# Designing a minibinder against a putative zinc ribbon protein

## The starting design

The starting design is a helical minibinder of 92 residues. Its target is a putative zinc ribbon domain-containing protein from Butyricicoccus pullicaecorum, possibly a single domain of it. Every structure and outcome described here is a computational prediction, not a measurement.

Target sequence: MQPMKFCQSCRLPLVPQVQGTEADGSKSESYCMYCYQNGAFTEELTMEDMITRRAPVFANSNPDMTIQEAFDLLHELLPKLERWKTIG

Starting binder: PIKDKKIRRKLKRLIHNMLQALLMPGKEKKMRKFMRKVAKFILKHGITRDQLKDLMREVHRDLMGDQGAAGERFVDNMTDMVMEELERILNQ

Binder H60, M64, Q67, A70 and F74, running from helix 3 into helix 4, gather around the target's loop residue Y34. Further along helix 4, R73 hydrogen-bonds to target Q37, while N77, M78 and M81 meet target Q17. In helix 1, Q20 hydrogen-bonds to the backbone of target N60 and S61, and L22 and L23 rest on target V15 and L12.

Each variant edits the incumbent, the best binder so far, and is compared with it.

## P25M/E28L/G71W

Binder P25, in a loop, rests on target F6. E28 in helix 2 has no stable partner, and G71 in helix 4 grazes target Y34. The variant is predicted to bind about as tightly as the incumbent, which stays.

L28 reaches target V15, W71 meets target Y34, and binder M24 gains target V57. However, M25 only brushes target M4, and binder A70 loses target Y34. Gains and losses may cancel.

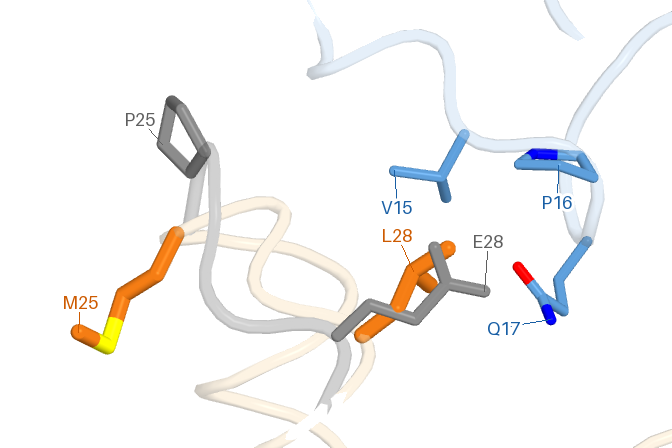
P25M and E28L near target V15, P16 and Q17, with the old binder laid onto the new pose (old side chains gray, new ones orange, target residues blue). Throughout, dashed lines are the polar contacts of just the one model drawn; the discussion ignores those that don't recur across predictions.

## K29E/L63M/F74G

Binder K29 in helix 2 makes no lasting contact, L63 in helix 3 skims target V57 and S61, and F74 lies against target V18 and Y34. Predicted binding worsens, and the edits are dropped.

No reliable placement on the target emerges. Glycine removes an aromatic ring and tends to loosen a helix, so F74G is the likeliest cause, though it is not isolated.

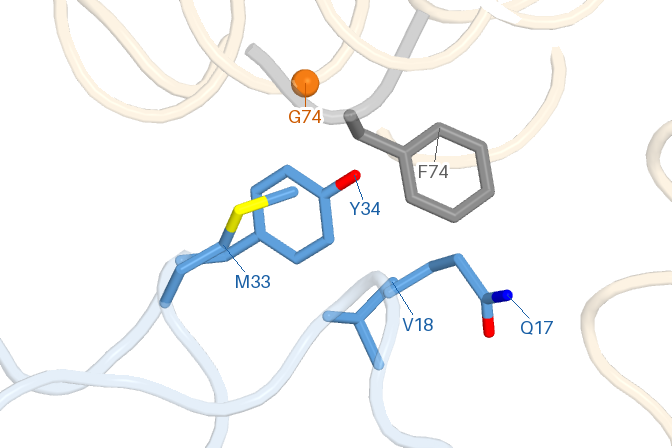
F74G with target Q17, V18, M33 and Y34.

## M35K/R73M/T79V

Binder M35 in helix 2 and T79 in helix 4 have no steady partners, while R73 hydrogen-bonds to target Q37. These edits are expected to leave the binder holding about as tightly, so the incumbent remains.

K35 and V79 stay off the target, and M73 just reaches target M33 and Q37. The arginine's hydrogen bond appears dispensable here.

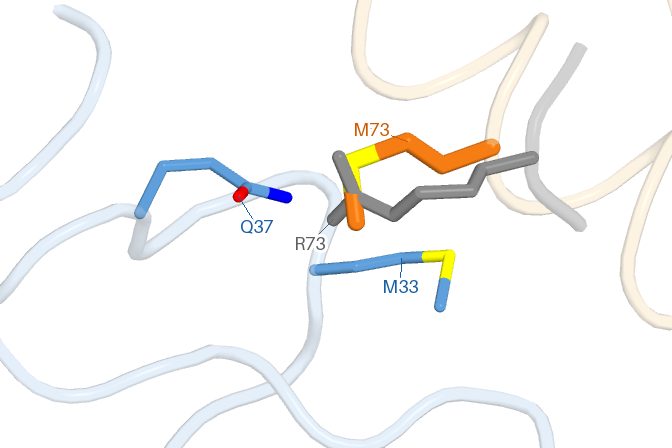
R73M beside target M33 and Q37.

## R73L/F74Y/M78A

All three sit in binder helix 4: R73 bonds to target Q37, F74 covers target V18 and Y34, and M78 leans on target Q17. The modelled complex is weaker than the incumbent's, and the variant is set aside.

Its pose is uncertain. Tyrosine may bring a hydroxyl into a nonpolar patch, and alanine shortens a contacting side chain, but the effects cannot be separated.

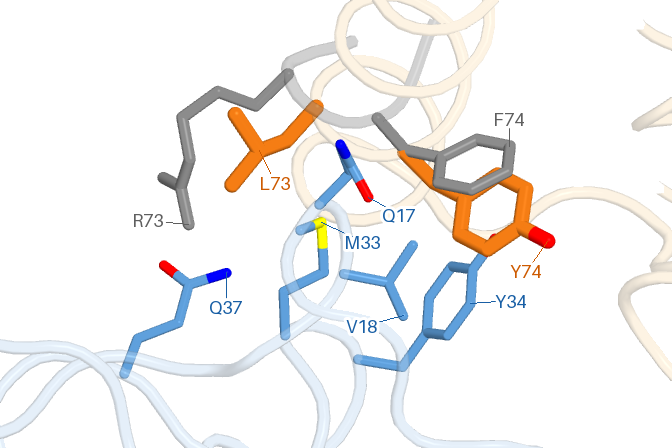
F74Y and R73L with target Q17, V18, M33, Y34 and Q37.

## Q67E/R73Q

Binder Q67, in the loop before helix 4, rests on target Y34, and R73 bonds to target Q37. The computed verdict is improved binding, and this variant becomes the incumbent.

E67 keeps the contact with target Y34 and adds a salt bridge to target R54, while Q73 only grazes target Q37. Glutamate has nearly glutamine's shape but carries a negative charge, so the bridge plausibly explains the gain, although Q73 may contribute.

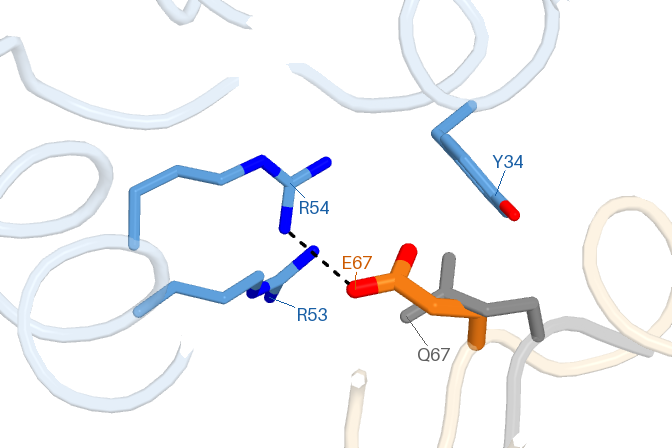
Q67E with target Y34, R53 and R54.

## E28V/A70M

Binder E28 has no regular partner, whereas the small A70 sits against target Y34. The pair is predicted to leave the binder holding far less tightly and is discarded.

The model finds no dependable pose. Methionine may be too large for the space at position 70, and valine is a poor helix former, so either edit could be responsible.

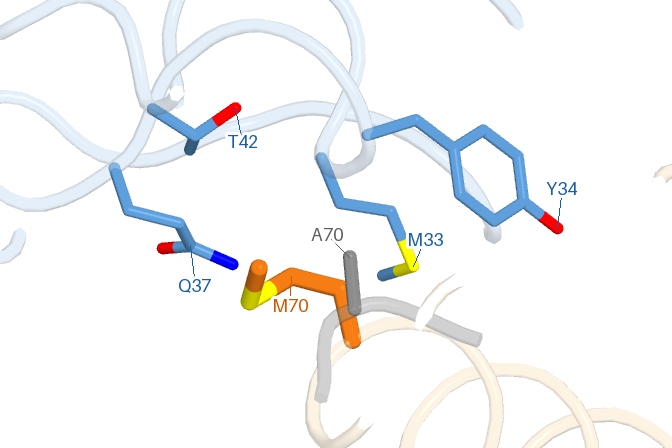
A70M among target M33, Y34, Q37 and T42.

## E28L

Here binder E28, still without a steady contact, changes alone. The variant is predicted to bind less tightly than the incumbent and is not kept.

L28 settles on target V15, and binder Q73 gains a hydrogen bond to target Q37. These contacts do not explain the decline: touching more of the target need not improve a design.

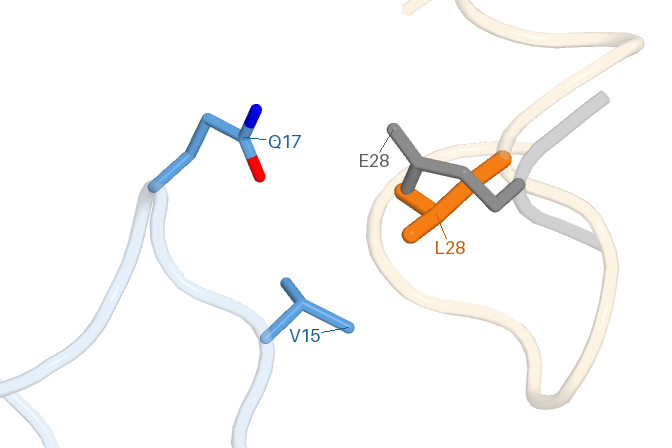
E28L near target V15 and Q17.

## E67L/A70K/M78E

Binder E67 pairs with target R54 and, like A70, touches target Y34. M78 rests on target Q17. Modelled binding worsens sharply, so the incumbent stands.

No trustworthy complex forms. Leucine cannot make the salt bridge, and the other edits replace nonpolar contacts with charges. Any of these could matter.

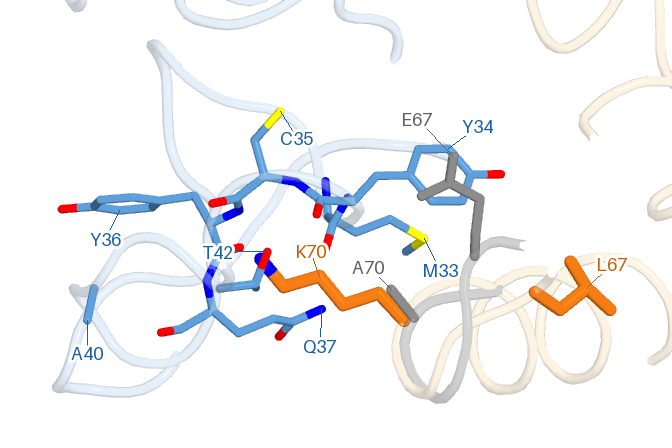
A70K and E67L near target M33, Y34, C35, Y36, Q37, A40 and T42, with the variant laid onto the earlier design's pose.

## E67F

This single edit replaces the binder glutamate that lies on target Y34 and bridges to target R54. It is expected to leave the binder holding much less tightly and is dropped.

The binder has no convincing pose, and here position 67 alone is responsible. Lost charge, added bulk or both probably outweigh anything a ring could offer beside target Y34.

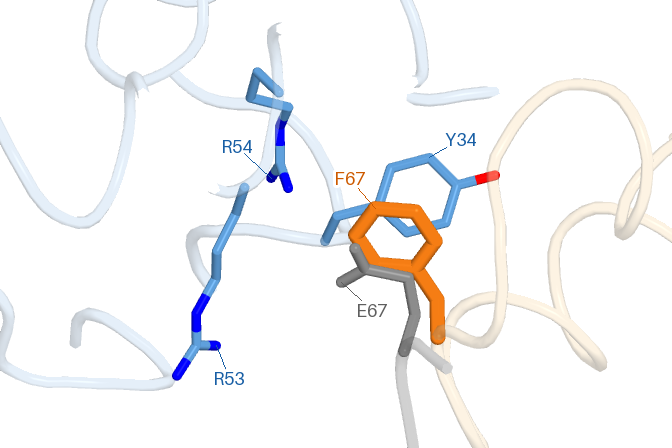
E67F with target Y34, R53 and R54.

## E28K/M31L/F74Y

In binder helix 2, E28 has no fixed partner and M31 brushes target Q17. F74 now nestles against target V18, M33 and Y34. The predicted complex is far weaker than the incumbent's, and the edits are abandoned.

The placement is again unreliable. Both variants containing F74Y fare poorly, which suggests the hydroxyl is unwelcome, though each carries other edits.

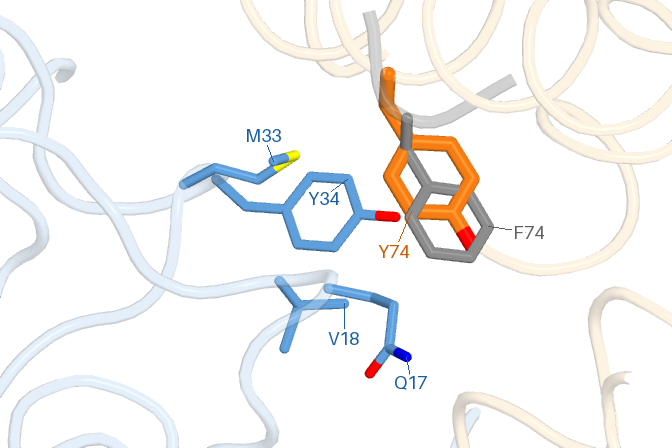
F74Y with target Q17, V18, M33 and Y34.

## M81E

Binder M81, in helix 4, lies against target Q17. Predicted binding improves greatly, and the variant takes over as incumbent.

E81 still lies against target Q17. Elsewhere, binder L63 meets target N60, and binder Q73 rests on target M33 and hydrogen-bonds to target Q37. Glutamate may suit its polar neighbour better or help seat helix 4, but no new bond from E81 accounts for so large a gain.

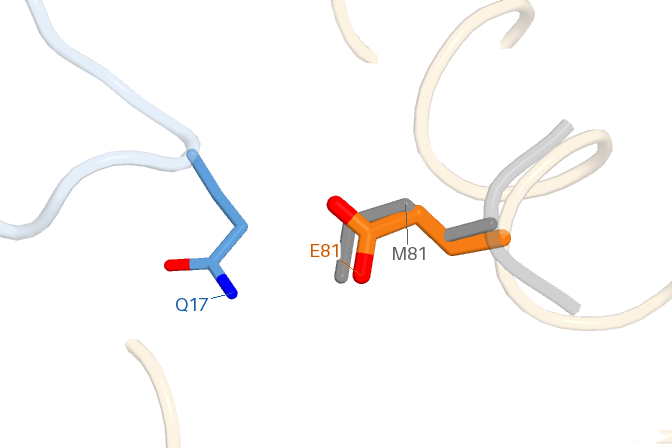
M81E beside target Q17.

## E28L with E81 present

Binder E28 still lacks a stable contact in the new incumbent. Leucine is expected to leave the binder holding about as tightly, and glutamate stays.

L28 again finds target V15, while binder L63 loses target N60. In none of the backgrounds tried does this added hydrophobic contact come with a predicted benefit.

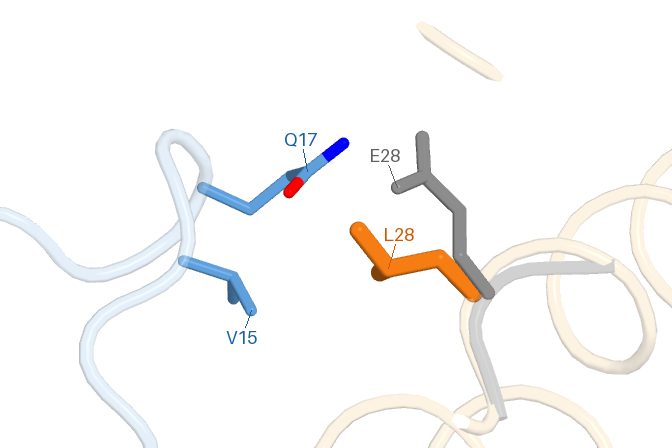
E28L with target V15 and Q17.

## L22V/E67D

Binder L22 in helix 1 rests on target V15 and Q17, while E67 touches target Y34 and bridges to target R54. The variant is predicted to bind far less tightly than the incumbent and is set aside.

No credible pose results. Both edits preserve chemical character but shorten the side chain, so reach may matter at one or both positions.

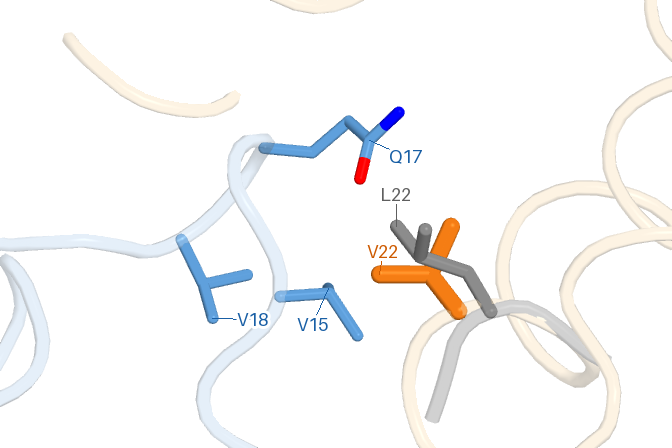
L22V near target V15, Q17 and V18.

## D62N/M64I/E81D

In binder helix 3, D62 skims target N60, and M64 lies against target Y34 and V57. E81 meets target Q17. Computed binding worsens greatly, and the incumbent holds.

N62 makes a backbone hydrogen bond with target N60, and binder L23 gains target L12. But I64 loses target V57, D81 loses target Q17, binder Q20 loosens from target N60 and S61, and binder P25 leaves target F6. Shorter reach at 64 and 81 may unsettle the wider interface.

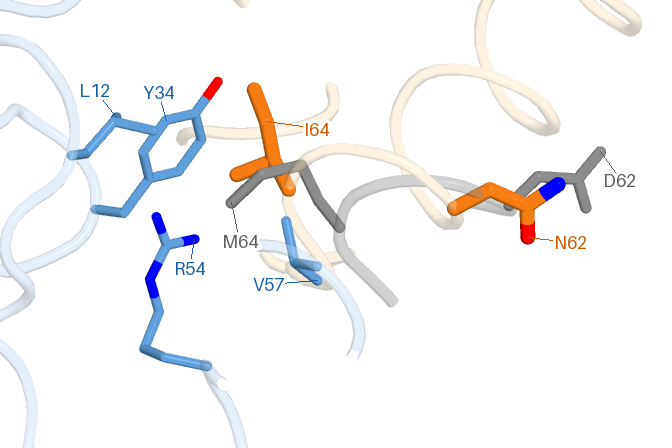
M64I and D62N with target L12, Y34, R54 and V57.

## K27D/D62E/T79V

Binder K27, in the loop after helix 1, and T79 have no lasting partners, and D62 only brushes target N60. Together the edits are predicted to leave the binder holding more tightly, and all are carried forward.

None of the new side chains steadily touches the target. Instead, binder M24 gains target P13 and F58, and binder E28 gains target P16. Binder P25 leaves target F6 and P13, and binder Q20 loses its bond to the target N60 backbone. The benefit seems indirect, perhaps a repositioned loop, and no single edit can be credited.

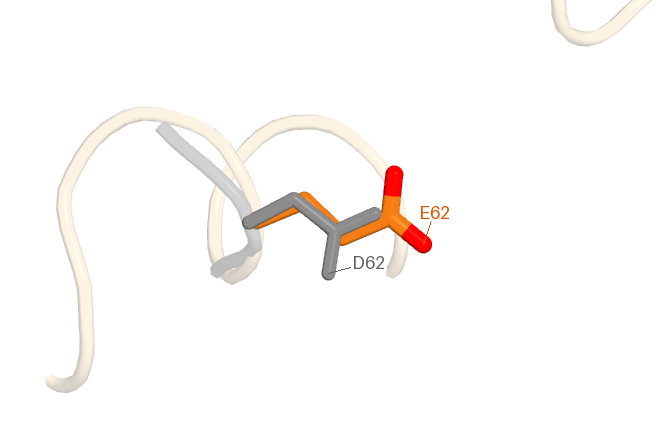
D62E, with no target residue close enough to be drawn.

## L23K/R32F/E81Q

Binder L23 lightly touches target L12, P13, V18 and Y34. R32 in helix 2 and, by now, E81 only graze target Q17. The modelled complex is much weaker than the incumbent's, so the edits are dropped.

K23 skims target P13 and S61, F32 still grazes target Q17, and Q81 has no steady partner. Binder P25 gains target M4, but binder M24 loses target P13, F58 and S61. A charge in nonpolar surroundings at 23 may dislodge its neighbour, and losing the charge at 81 could also hurt.

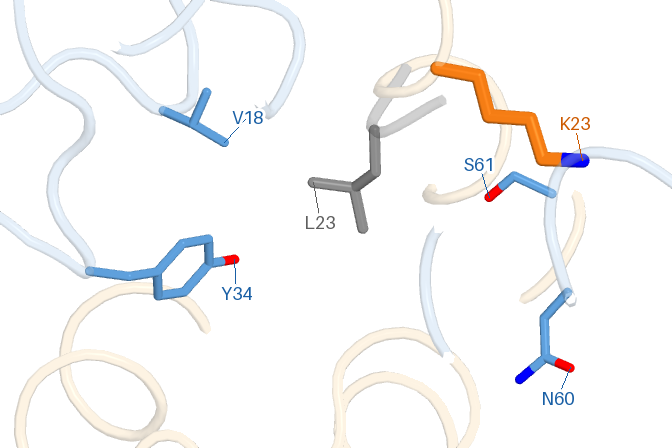
L23K with target V18, Y34, N60 and S61.

## L22M/M78S

Binder L22 rests on target V15 and Q17, and M78 also leans on target Q17. Predicted binding worsens steeply, and the variant is not kept.

M22 retains only target Q17, and S78 has no stable contact. Binder F74 gains target Y34, but binder E28 loses target P16 and its hydrogen bond to target Q17. The grip on this target loop probably depends on several side chains together.

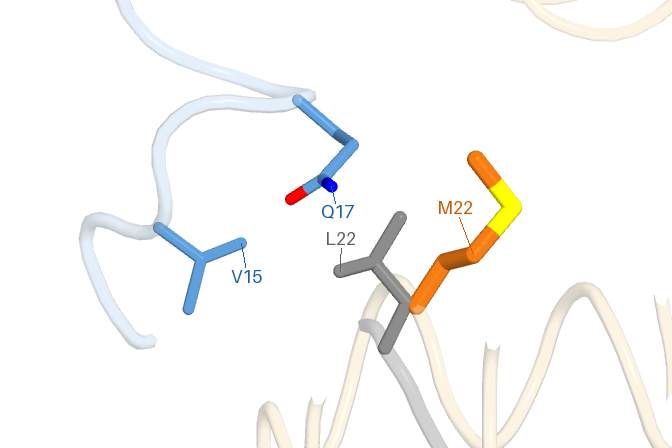
L22M near target V15 and Q17.

## L22I/Q73F

Binder L22 meets target V15 and Q17, while Q73 lies on target M33 and hydrogen-bonds to target Q37. The pair is expected to leave the binder holding less tightly, and the incumbent stays.

I22 keeps both partners. F73 keeps target M33 but cannot make the hydrogen bond, and binder M64 loses target L12. Since R73M shed a similar bond without evident cost, ring bulk or isoleucine's branching may matter as much.

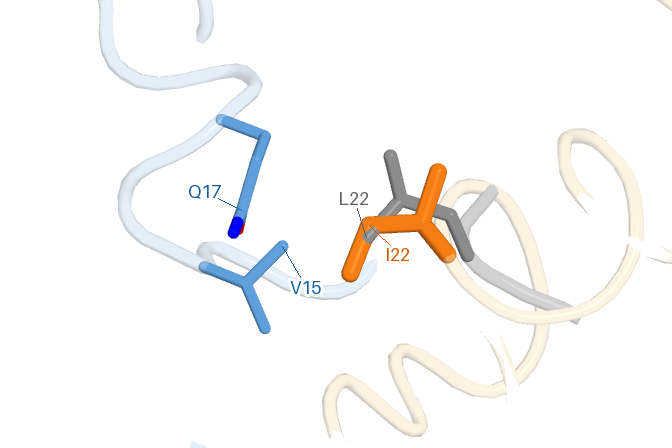
L22I near target V15 and Q17.

## The best design and what the target wants

The best design carries K27D/D62E/Q67E/R73Q/T79V/M81E. It has a confidently modelled interface and is predicted to bind far better than the start.

Final binder: PIKDKKIRRKLKRLIHNMLQALLMPGDEKKMRKFMRKVAKFILKHGITRDQLKDLMREVHRELMGDEGAAGEQFVDNMVDEVMEELERILNQ

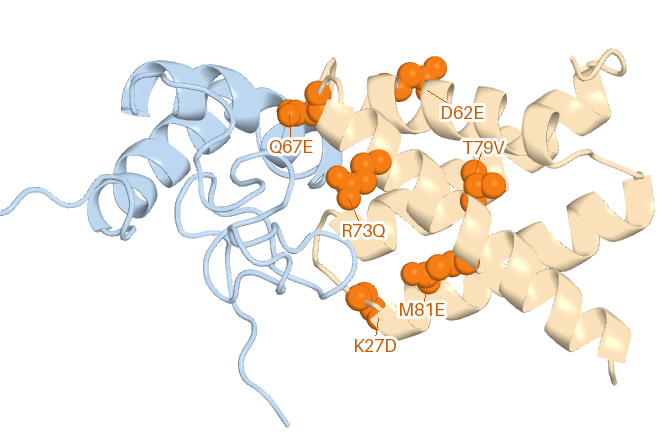
The whole final complex, target pale blue and binder pale orange, with side chains that differ from the start as orange spheres.

The predictions favor surrounding target Y34 with a hydrogen-bonding histidine at binder position 60, a long methionine at 64, a small alanine at 70 and a glutamate at 67 that also reaches target R54. Nearby, they favor phenylalanine at 74 against target V18 and M33, with glutamine at 73 bonding to target Q37.

Along the target loop from V15 to Q17, they favor binder L22, E28 and M78, with glutamate at 81. Binder M24 supplies nonpolar contact with target P13 and F58, and binder Q20 hydrogen-bonds to target S61, although Q20, M24 and H60 are never themselves edited.

The clearest thing to avoid is trading binder E67 for an aromatic ring, and leucine at 28 brings no predicted gain. With less certainty, because the edits come in groups, the predictions also disfavor enlarging binder A70, hydroxylating F74, putting lysine at 23, or shortening the side chains at 22, 67, 74, 78 and 81.